# Reading a nanobody interface with a bacterial anti-sigma factor antagonist

Target, a bacterial anti-sigma factor antagonist: MSFHTTLKINQRTAIITLLGELDANSAPLFQKEIEKTVAVNPDKLVLMMQKLDYMSSAGLRVLIFAKQKMGANVDICMVGLQEQVIDTLNKTGCNQGVILLDEYVEEQVFSS

Starting nanobody: EVQLVESGGGVVQPGGSLRLSCAASGFTISDYSMYWYRQAAGIERELIAAITSGGKPYYVDSVKGRFTISRDNSENTMYLQMNSLRAEDTGLYYCARDKYPGFFSGGSLKYLGSWGQGTLVTVSS

Predicted starting complex, target first:
């Protein structure tokens, strides 16, 4: 299945959309969008994943890279995850501290 | 079996304080994000506070500065310290747990896994 990804920056929020299958062939495309996101130093990264059908270890490594480069001060949201992708993330522990949303609305995130 | 049991509710005068407890069994409390909800008569349950699996607290504006969510991992228990109570704080208070470990759902009903039965808080003179 073809992979497609886009990046949108709205003020301090980066929104990356992921469609199809995130595998070793497509992971570099996702990593490029993550690198652009890191460069603008956002407060929040929103991953739109409703149509992401599969994630390999290569995709997980890009997620780990993103978490490391952005640090604890950047909120990472994953939107519309399919159950098989949730199961993969739970098994690896890559989901620690990640915000899980059914749909994206700007005001779902609470303040401390 | 996962169980959540709230306690510590009661009757208190305006300006008073209560501490609620949510005793958890069947899972390790620090692996999950957890929540306090309240339900006033005739309305839907509302989220009031959350604590992530990593221990980060969140509050809605109406309770910020008055309520403190916390947990004691050795007791496997979550707490809600409620200070400066008002009549509008009256309601049935529930604790809840996210369905999946590690994630923070923000209290989305789709991603909540378990609820307690509630403890009643009444703020009146």
């Amino acid at each position: 299945m073809s992979f497609h990804t886009t990046l949108k920056i709205n003020q301090r929020t980066a929104i990356i959309t992921l469609l199809g299958e995130l595998d070793a062939n497509s992971a570099p495309l996702f990593q490029k969008e993550i690198e652009k996101t890191v460069a603008v130093n956002p407060d929040k990264l929103v991953l739109m994943m409703q149509k992401l059908d599969y994630m390999s270890s290569a995709g997980l490594r890009v997620l780990i890279f993103a978490k490391q480069k952005m640090g604890a001060n950047v909120d990472i949201c994953m939107v519309g995850l399919q159950e098989q992708v949730i199961d993969t993330l739970n098994k690896t522990g890559c989901n620690q501290g990640v915000i899980l949303l059914d749909e994206y609305v700007e005001e779902q995130v609470f303040s401390s | 079996e996962v169980q959540l049991v709230e306690s510590g509710g009661g009757v208190v005068q305006p300006g008073g304080s209560l501490r609620l407890s949510c005793a958890a069994s069947g899972f390790t409390i620090s692996d999950y994000s957890m929540y306090w909800y309240r339900q006033a008569a005739g309305i839907e349950r509302e989220l009031i506070a959350a604590i992530t699996s990593g221990g980060k607290p969140y509050y809605v504006d109406s309770v910020k500065g008055r309520f403190t969510i916390s947990r004691d991992n050795s007791e496997n228990t979550m707490y809600l310290q409620m200070n400066s109570l008002r009549a509008e704080d009256t309601g049935l208070y529930y604790c809840a747990r996210d369905k999946y470990p590690g994630f923070f759902s923000g209290g989305s009903l789709k991603y909540l896994g378990s609820w307690g039965q509630g403890t009643l808080v009444t703020v009146s003179s």

The site centers on the target's I99–L101 strand, the neighboring helix carrying I86, and the tail around F110. The nanobody's CDR3 pairs its backbone with target G97, V98 and L100, while CDR2 meets target Q96 and the tail. Numbering is sequential along each chain, with no antibody scheme, and residues belong to the binder unless marked as the target's.

All structures and effects on binding here are computed, not measured. Each mutant is compared with the template, meaning the best design so far, and its substitutions carry forward only where stated.

## The target's tail and the CDR3 backbone

Y58R/G113D, in CDR2 and CDR3 respectively, ranks lower than the starting design. Y58 rests against target F110 and S111, while G113 has no consistent partner. The mutant cannot be placed reliably on the target, and either substitution could be responsible.

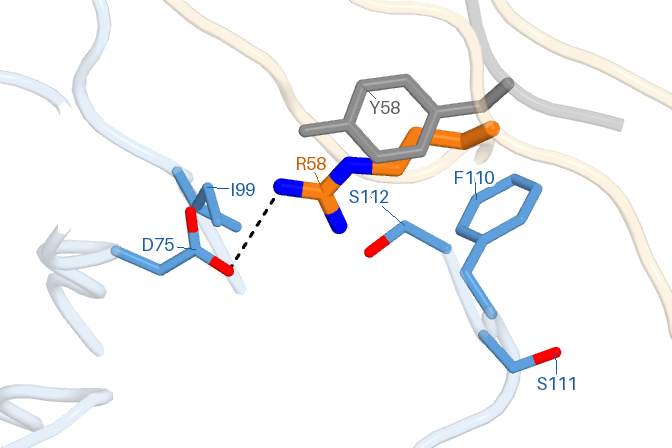
Y58R near target F110 and S111, with the old side chain in gray, the new one in orange and target residues in blue. Only one of the repeated predictions is pictured each time, with dashes for its possible hydrogen bonds; the discussion ignores those that don't recur across predictions.

G106L, in CDR3, gives a predicted gain and becomes the template. Glycine only grazes target F110, whereas leucine lies against target I99, L101 and F110. It probably helps by covering a hydrophobic patch that spans the strand and the tail.

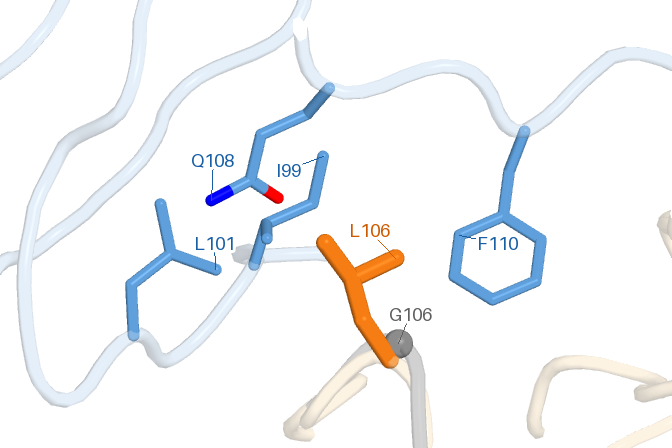
G106L with target I99, L101 and F110.

G102Q, also in CDR3, is computed to be strongly unfavorable. The glycine makes a main-chain hydrogen bond with target G97, and the mutant has no dependable pose. This position may lack room for a side chain, or need backbone angles that suit glycine.

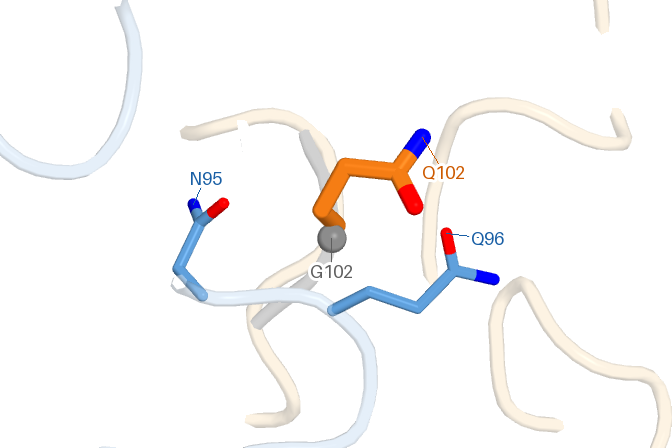
G102Q beside target N95 and Q96.

Y59S in CDR2 ranks about level with the template, so tyrosine stays. Its backbone hydrogen bond to target S111 disappears, and serine finds no lasting replacement. That bond seems to matter little in this background.

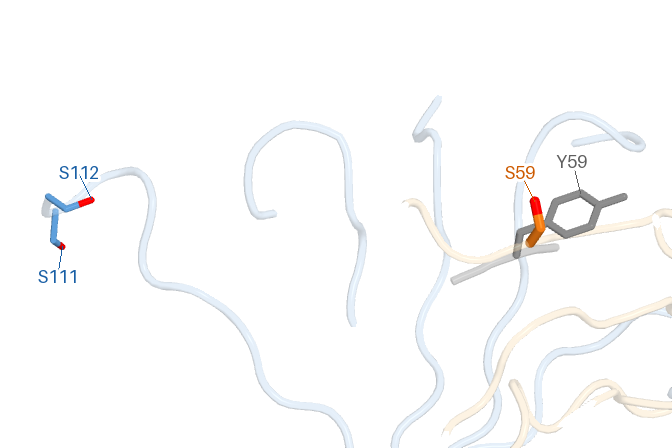
Y59S near target S111 and S112.

K56T/F104R, spanning CDR2 and CDR3, brings a large predicted loss. K56 only brushes target S112, but F104 lies against target I99 and pairs its backbone with target V98 and L100. Putting a charge beside that hydrophobic strand is the likelier problem, although the mutant's placement is uncertain and the two effects are not separated.

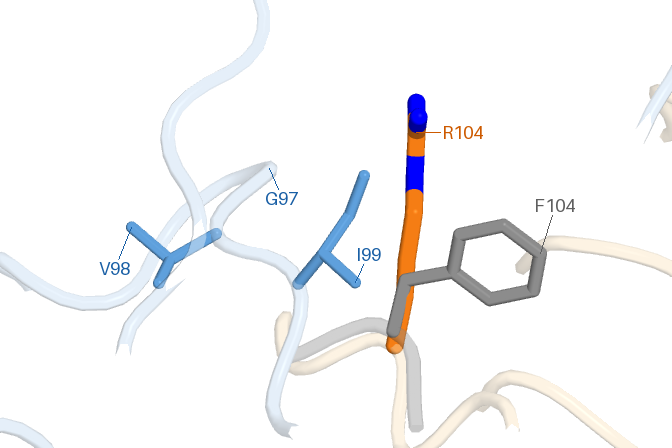
F104R alongside target G97, V98 and I99.

L106V is essentially neutral in silico, and the template keeps leucine. Valine still reaches target F110 but gives up target I99 and L101. This suggests that hydrophobic contact with the tail supplies much of the advantage over glycine.

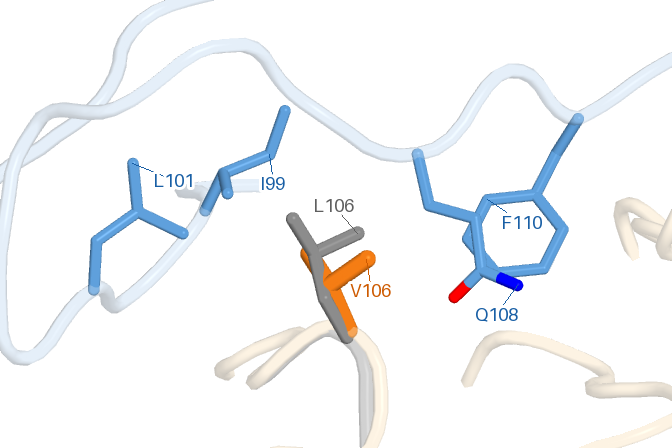
L106V with target I99, L101 and F110.

## Aromatic residues around the strand and tail

Y111W in CDR3 underperforms in silico. Tyrosine covers target L100, L101 and D102. Tryptophan trades target L101 for I86 and adds a hydrogen bond to target D102. The new contacts do not explain the loss, though the larger ring may fit less comfortably.

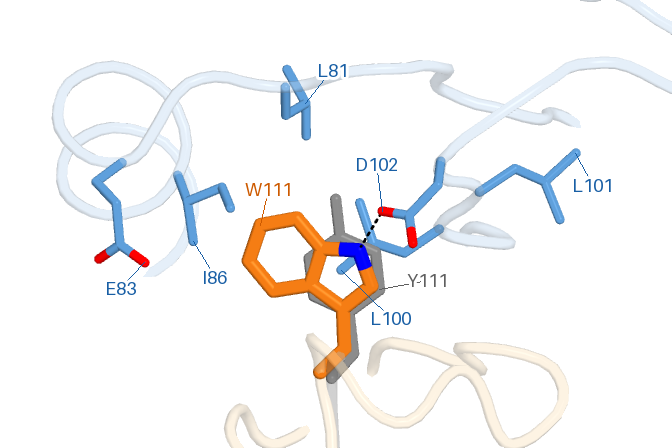
Y111W among target I86, L100, L101 and D102.

For Y58R alone, the predicted effect is positive, and it joins G106L in the template. Arginine keeps tyrosine's contact with target F110 and drops the one with S111, so the contacts offer no clear reason for the gain. The result casts suspicion on G113D in the first mutant, although that design also lacks L106.

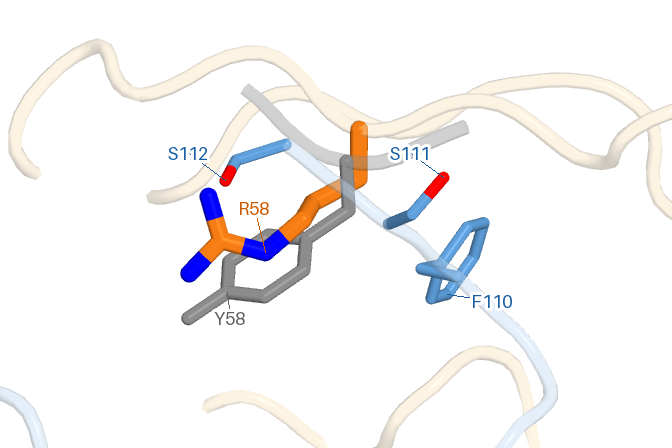
Y58R beside target F110, S111 and S112.

Y111I ranks far lower. Isoleucine keeps none of the ring's contacts with target L100, L101 and D102, perhaps because it is shorter and branched. Elsewhere, R58 gains a salt bridge to target D75 and contact with target S112, Y100 gains a hydrogen bond to target E83, and Y59 loses its bond to target S111. These scattered changes suggest a shifted pose whose new interactions do not compensate.

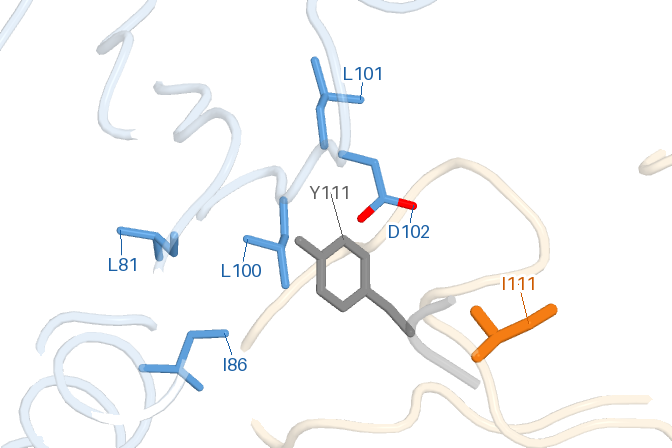
Y111I near target L100, L101 and D102.

A50H/F104Y, in CDR2 and CDR3, is computed to be highly unfavorable. Both original residues touch target F110 in this template. H50 has no stable partner, while Y104 keeps the backbone pairing and lies against target G97 and I99 instead. Framework L47 and V60 also lose target F110, and Y59 loses its bond to target S111. Extra bulk or polarity from either substitution may dislodge the tail.

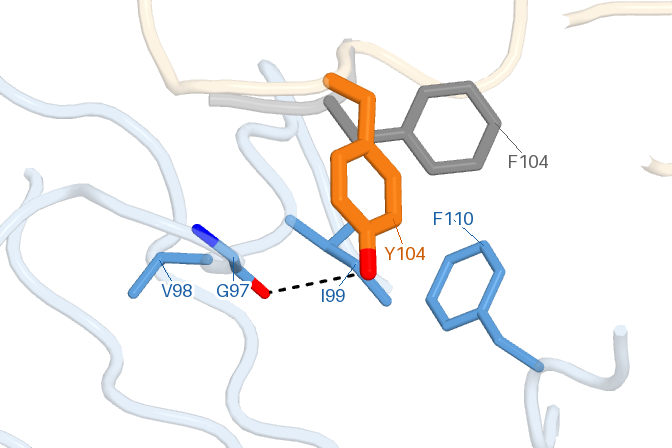
F104Y with target G97, I99 and F110.

## CDR3 along the helix and strand

The predicted effect of Y100Q is strongly negative. The tyrosine spans target I86 and N90 on the helix and L100 on the strand, whereas the mutant yields no trustworthy complex. A flexible, polar glutamine probably cannot replace that broad ring surface.

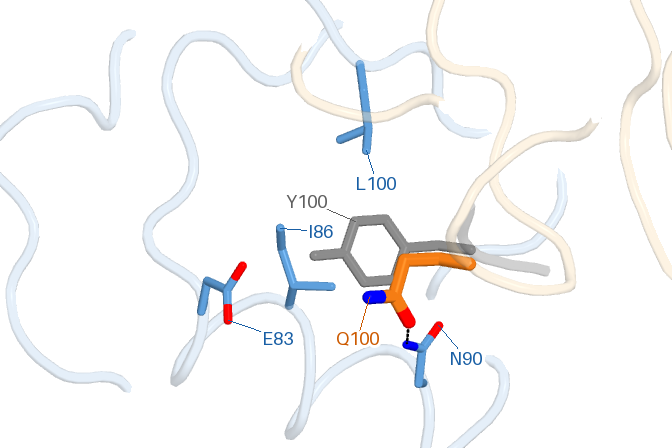
Y100Q near target I86, N90 and L100.

F103Y/S108R outperforms the template in silico, and both substitutions are kept. Y103 stays in the pocket lined by target L81, N95, V98 and L100, exchanges contact with target L89 for I86, and hydrogen-bonds to that isoleucine's backbone. Where S108 has no regular partner, R108 lies along target L101 and forms a salt bridge with target D102, which K110 gives up. A satisfied hydroxyl, a better placed charge or both could account for the gain.

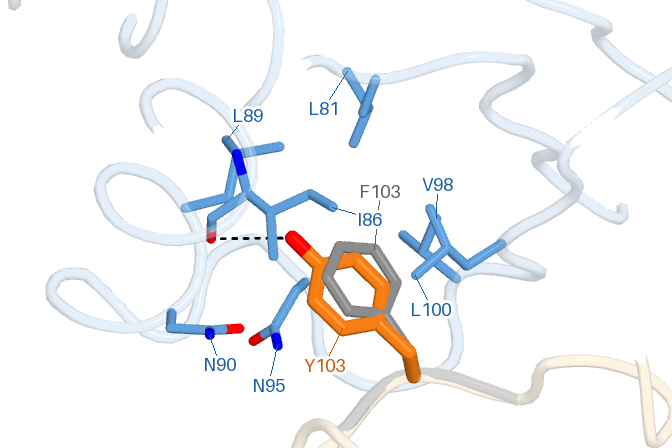
F103Y among target L81, I86, L89, V98 and L100.

F104P produces a large predicted loss. The phenylalanine touches target F110 and pairs its backbone with target V98 and L100, while the mutant has no well-defined pose. Proline lacks an amide hydrogen and restricts the backbone, so it probably breaks the pairing as well as removing the aromatic ring.

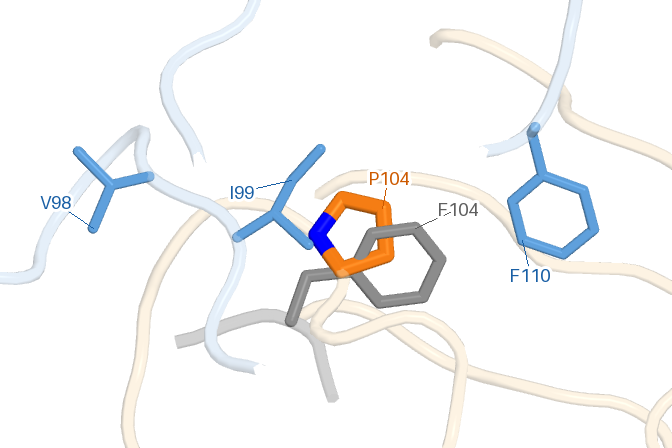
F104P beside target V98, I99 and F110.

Y103F/G113D ranks lower. Phenylalanine returns to target L89 and loses both the packing and the hydrogen bond with target I86. Position 113 makes no persistent contact before or after. The result fits a useful hydroxyl at 103, but G113D, already a suspect, could also explain it.

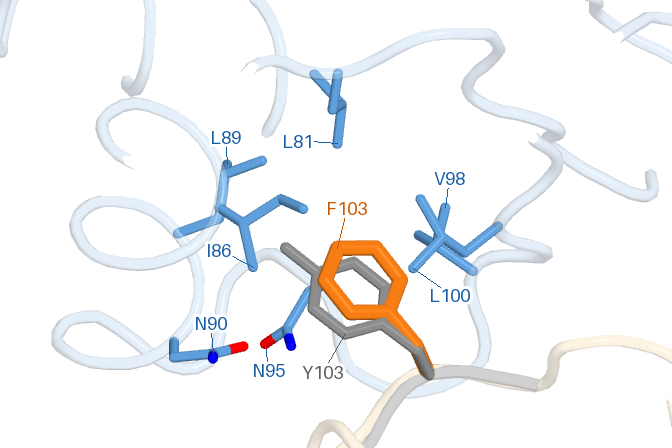
Y103F among target L81, I86, L89 and L100.

R108N is computed to be unfavorable. Asparagine only skims target D102, losing arginine's salt bridge and its contact with target L101. K110 recovers its own bridge to target D102, apparently without making up the difference. Arginine's combination of reach and charge therefore seems useful here.

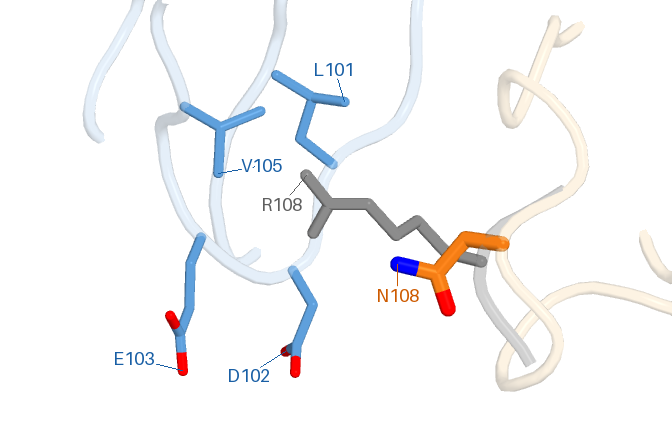
R108N near target L101 and D102.

Y103S underperforms by a wide margin in silico. Tyrosine fills the pocket between the target's helix and strand, and with serine the pose becomes unreliable. Serine retains a hydroxyl but is probably too short to fill the space or reach the backbone of target I86.

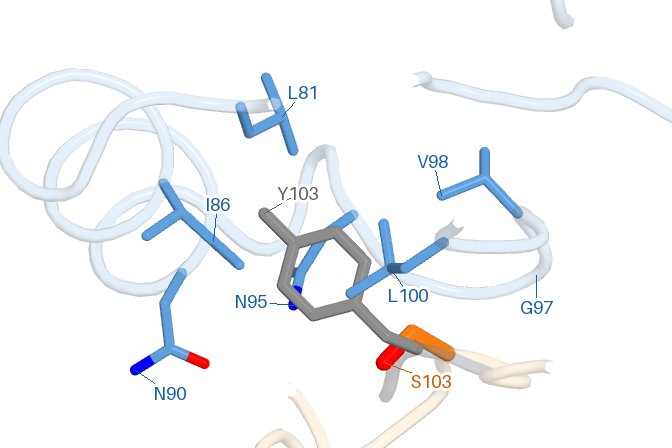
Y103S with target L81, I86, V98 and L100.

Y111F gives a predicted loss. Both rings contact target L100, L101 and D102, so the contacts leave the difference unexplained. The hydroxyl may suit the polar surroundings of the aspartate.

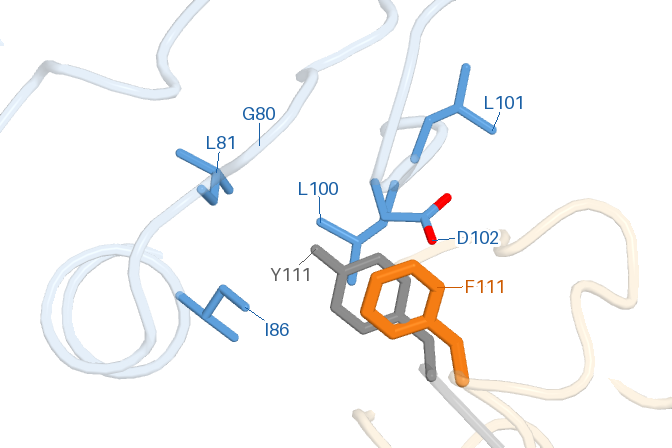
Y111F beside target L100, L101 and D102.

For S105I, the predicted effect is sharply negative. Serine makes only glancing contact with target L100 and L101, and the mutant cannot be positioned with confidence. A bulky, branched side chain may crowd the adjacent backbone pairing or distort the loop.

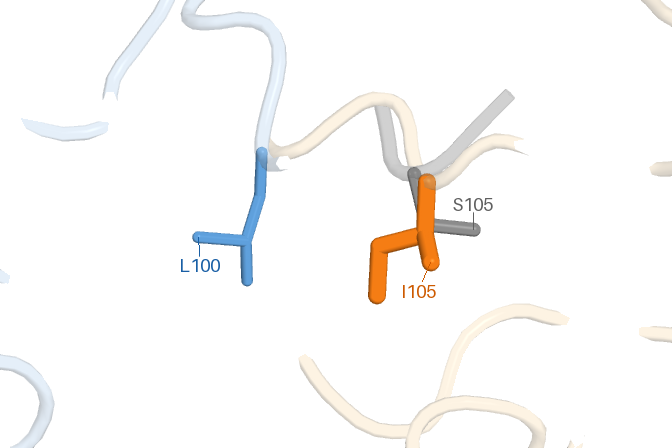
S105I next to target L100.

F104T ranks far lower than the template. Threonine preserves the backbone bonds to target V98 and L100 but loses target F110. Beyond that position, L106 loses target L101, R108 its salt bridge to target D102, and framework K64 its hydrogen bond to target S112. New polar links from R58 to target D75 and from Y100 to target E83 do not offset this. Backbone pairing alone appears insufficient, and the ring may help organize the surrounding interface.

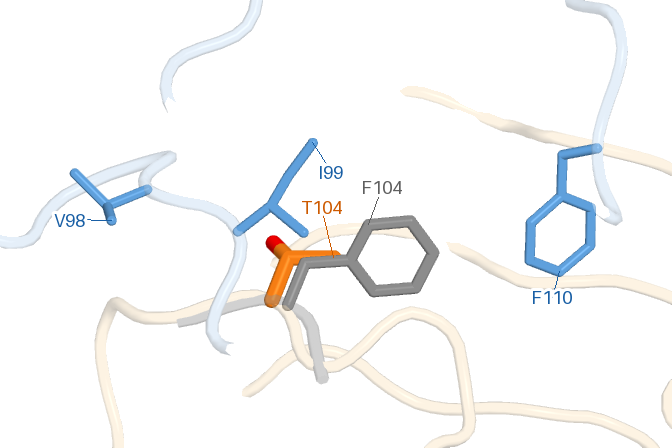
F104T with target V98, I99 and F110.

## The whole interface

The best design is Y58R/F103Y/G106L/S108R, which ranks far higher than the start and has a confidently predicted interface.

Final sequence: EVQLVESGGGVVQPGGSLRLSCAASGFTISDYSMYWYRQAAGIERELIAAITSGGKPRYVDSVKGRFTISRDNSENTMYLQMNSLRAEDTGLYYCARDKYPGYFSLGRLKYLGSWGQGTLVTVSS

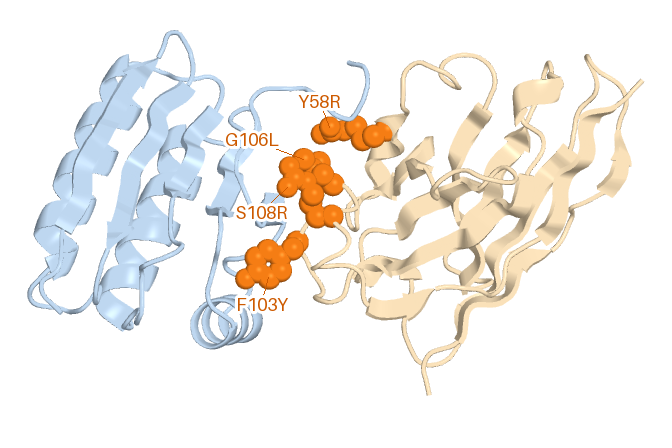
The final complex, with the target in pale blue, the binder in pale orange and the side chains that differ from the start as orange spheres.

The predictions favor a CDR3 that pairs its backbone with target G97, V98 and L100, using glycine at 102 and phenylalanine at 104, followed by a small serine at 105. Around that pairing they favor rings: tyrosine at 100 against the helix, an aromatic at 103 in the pocket (possibly best as tyrosine), and specifically tyrosine at 111. A long, positive side chain at 108 suits target L101 and D102.

On the tail, the modelled interface surrounds target F110 with L47, A50, R58, V60, F104 and L106, while D61 and K64 hydrogen-bond to target S111 and S112. Leucine and valine serve about equally at 106, and arginine is preferred to tyrosine at 58.

The predictions argue against adding bulk at 102 or 105, removing the rings at 100, 103, 104 or 111, and disturbing the packing around target F110. Aspartate at 113 also deserves caution, although it is never tested alone.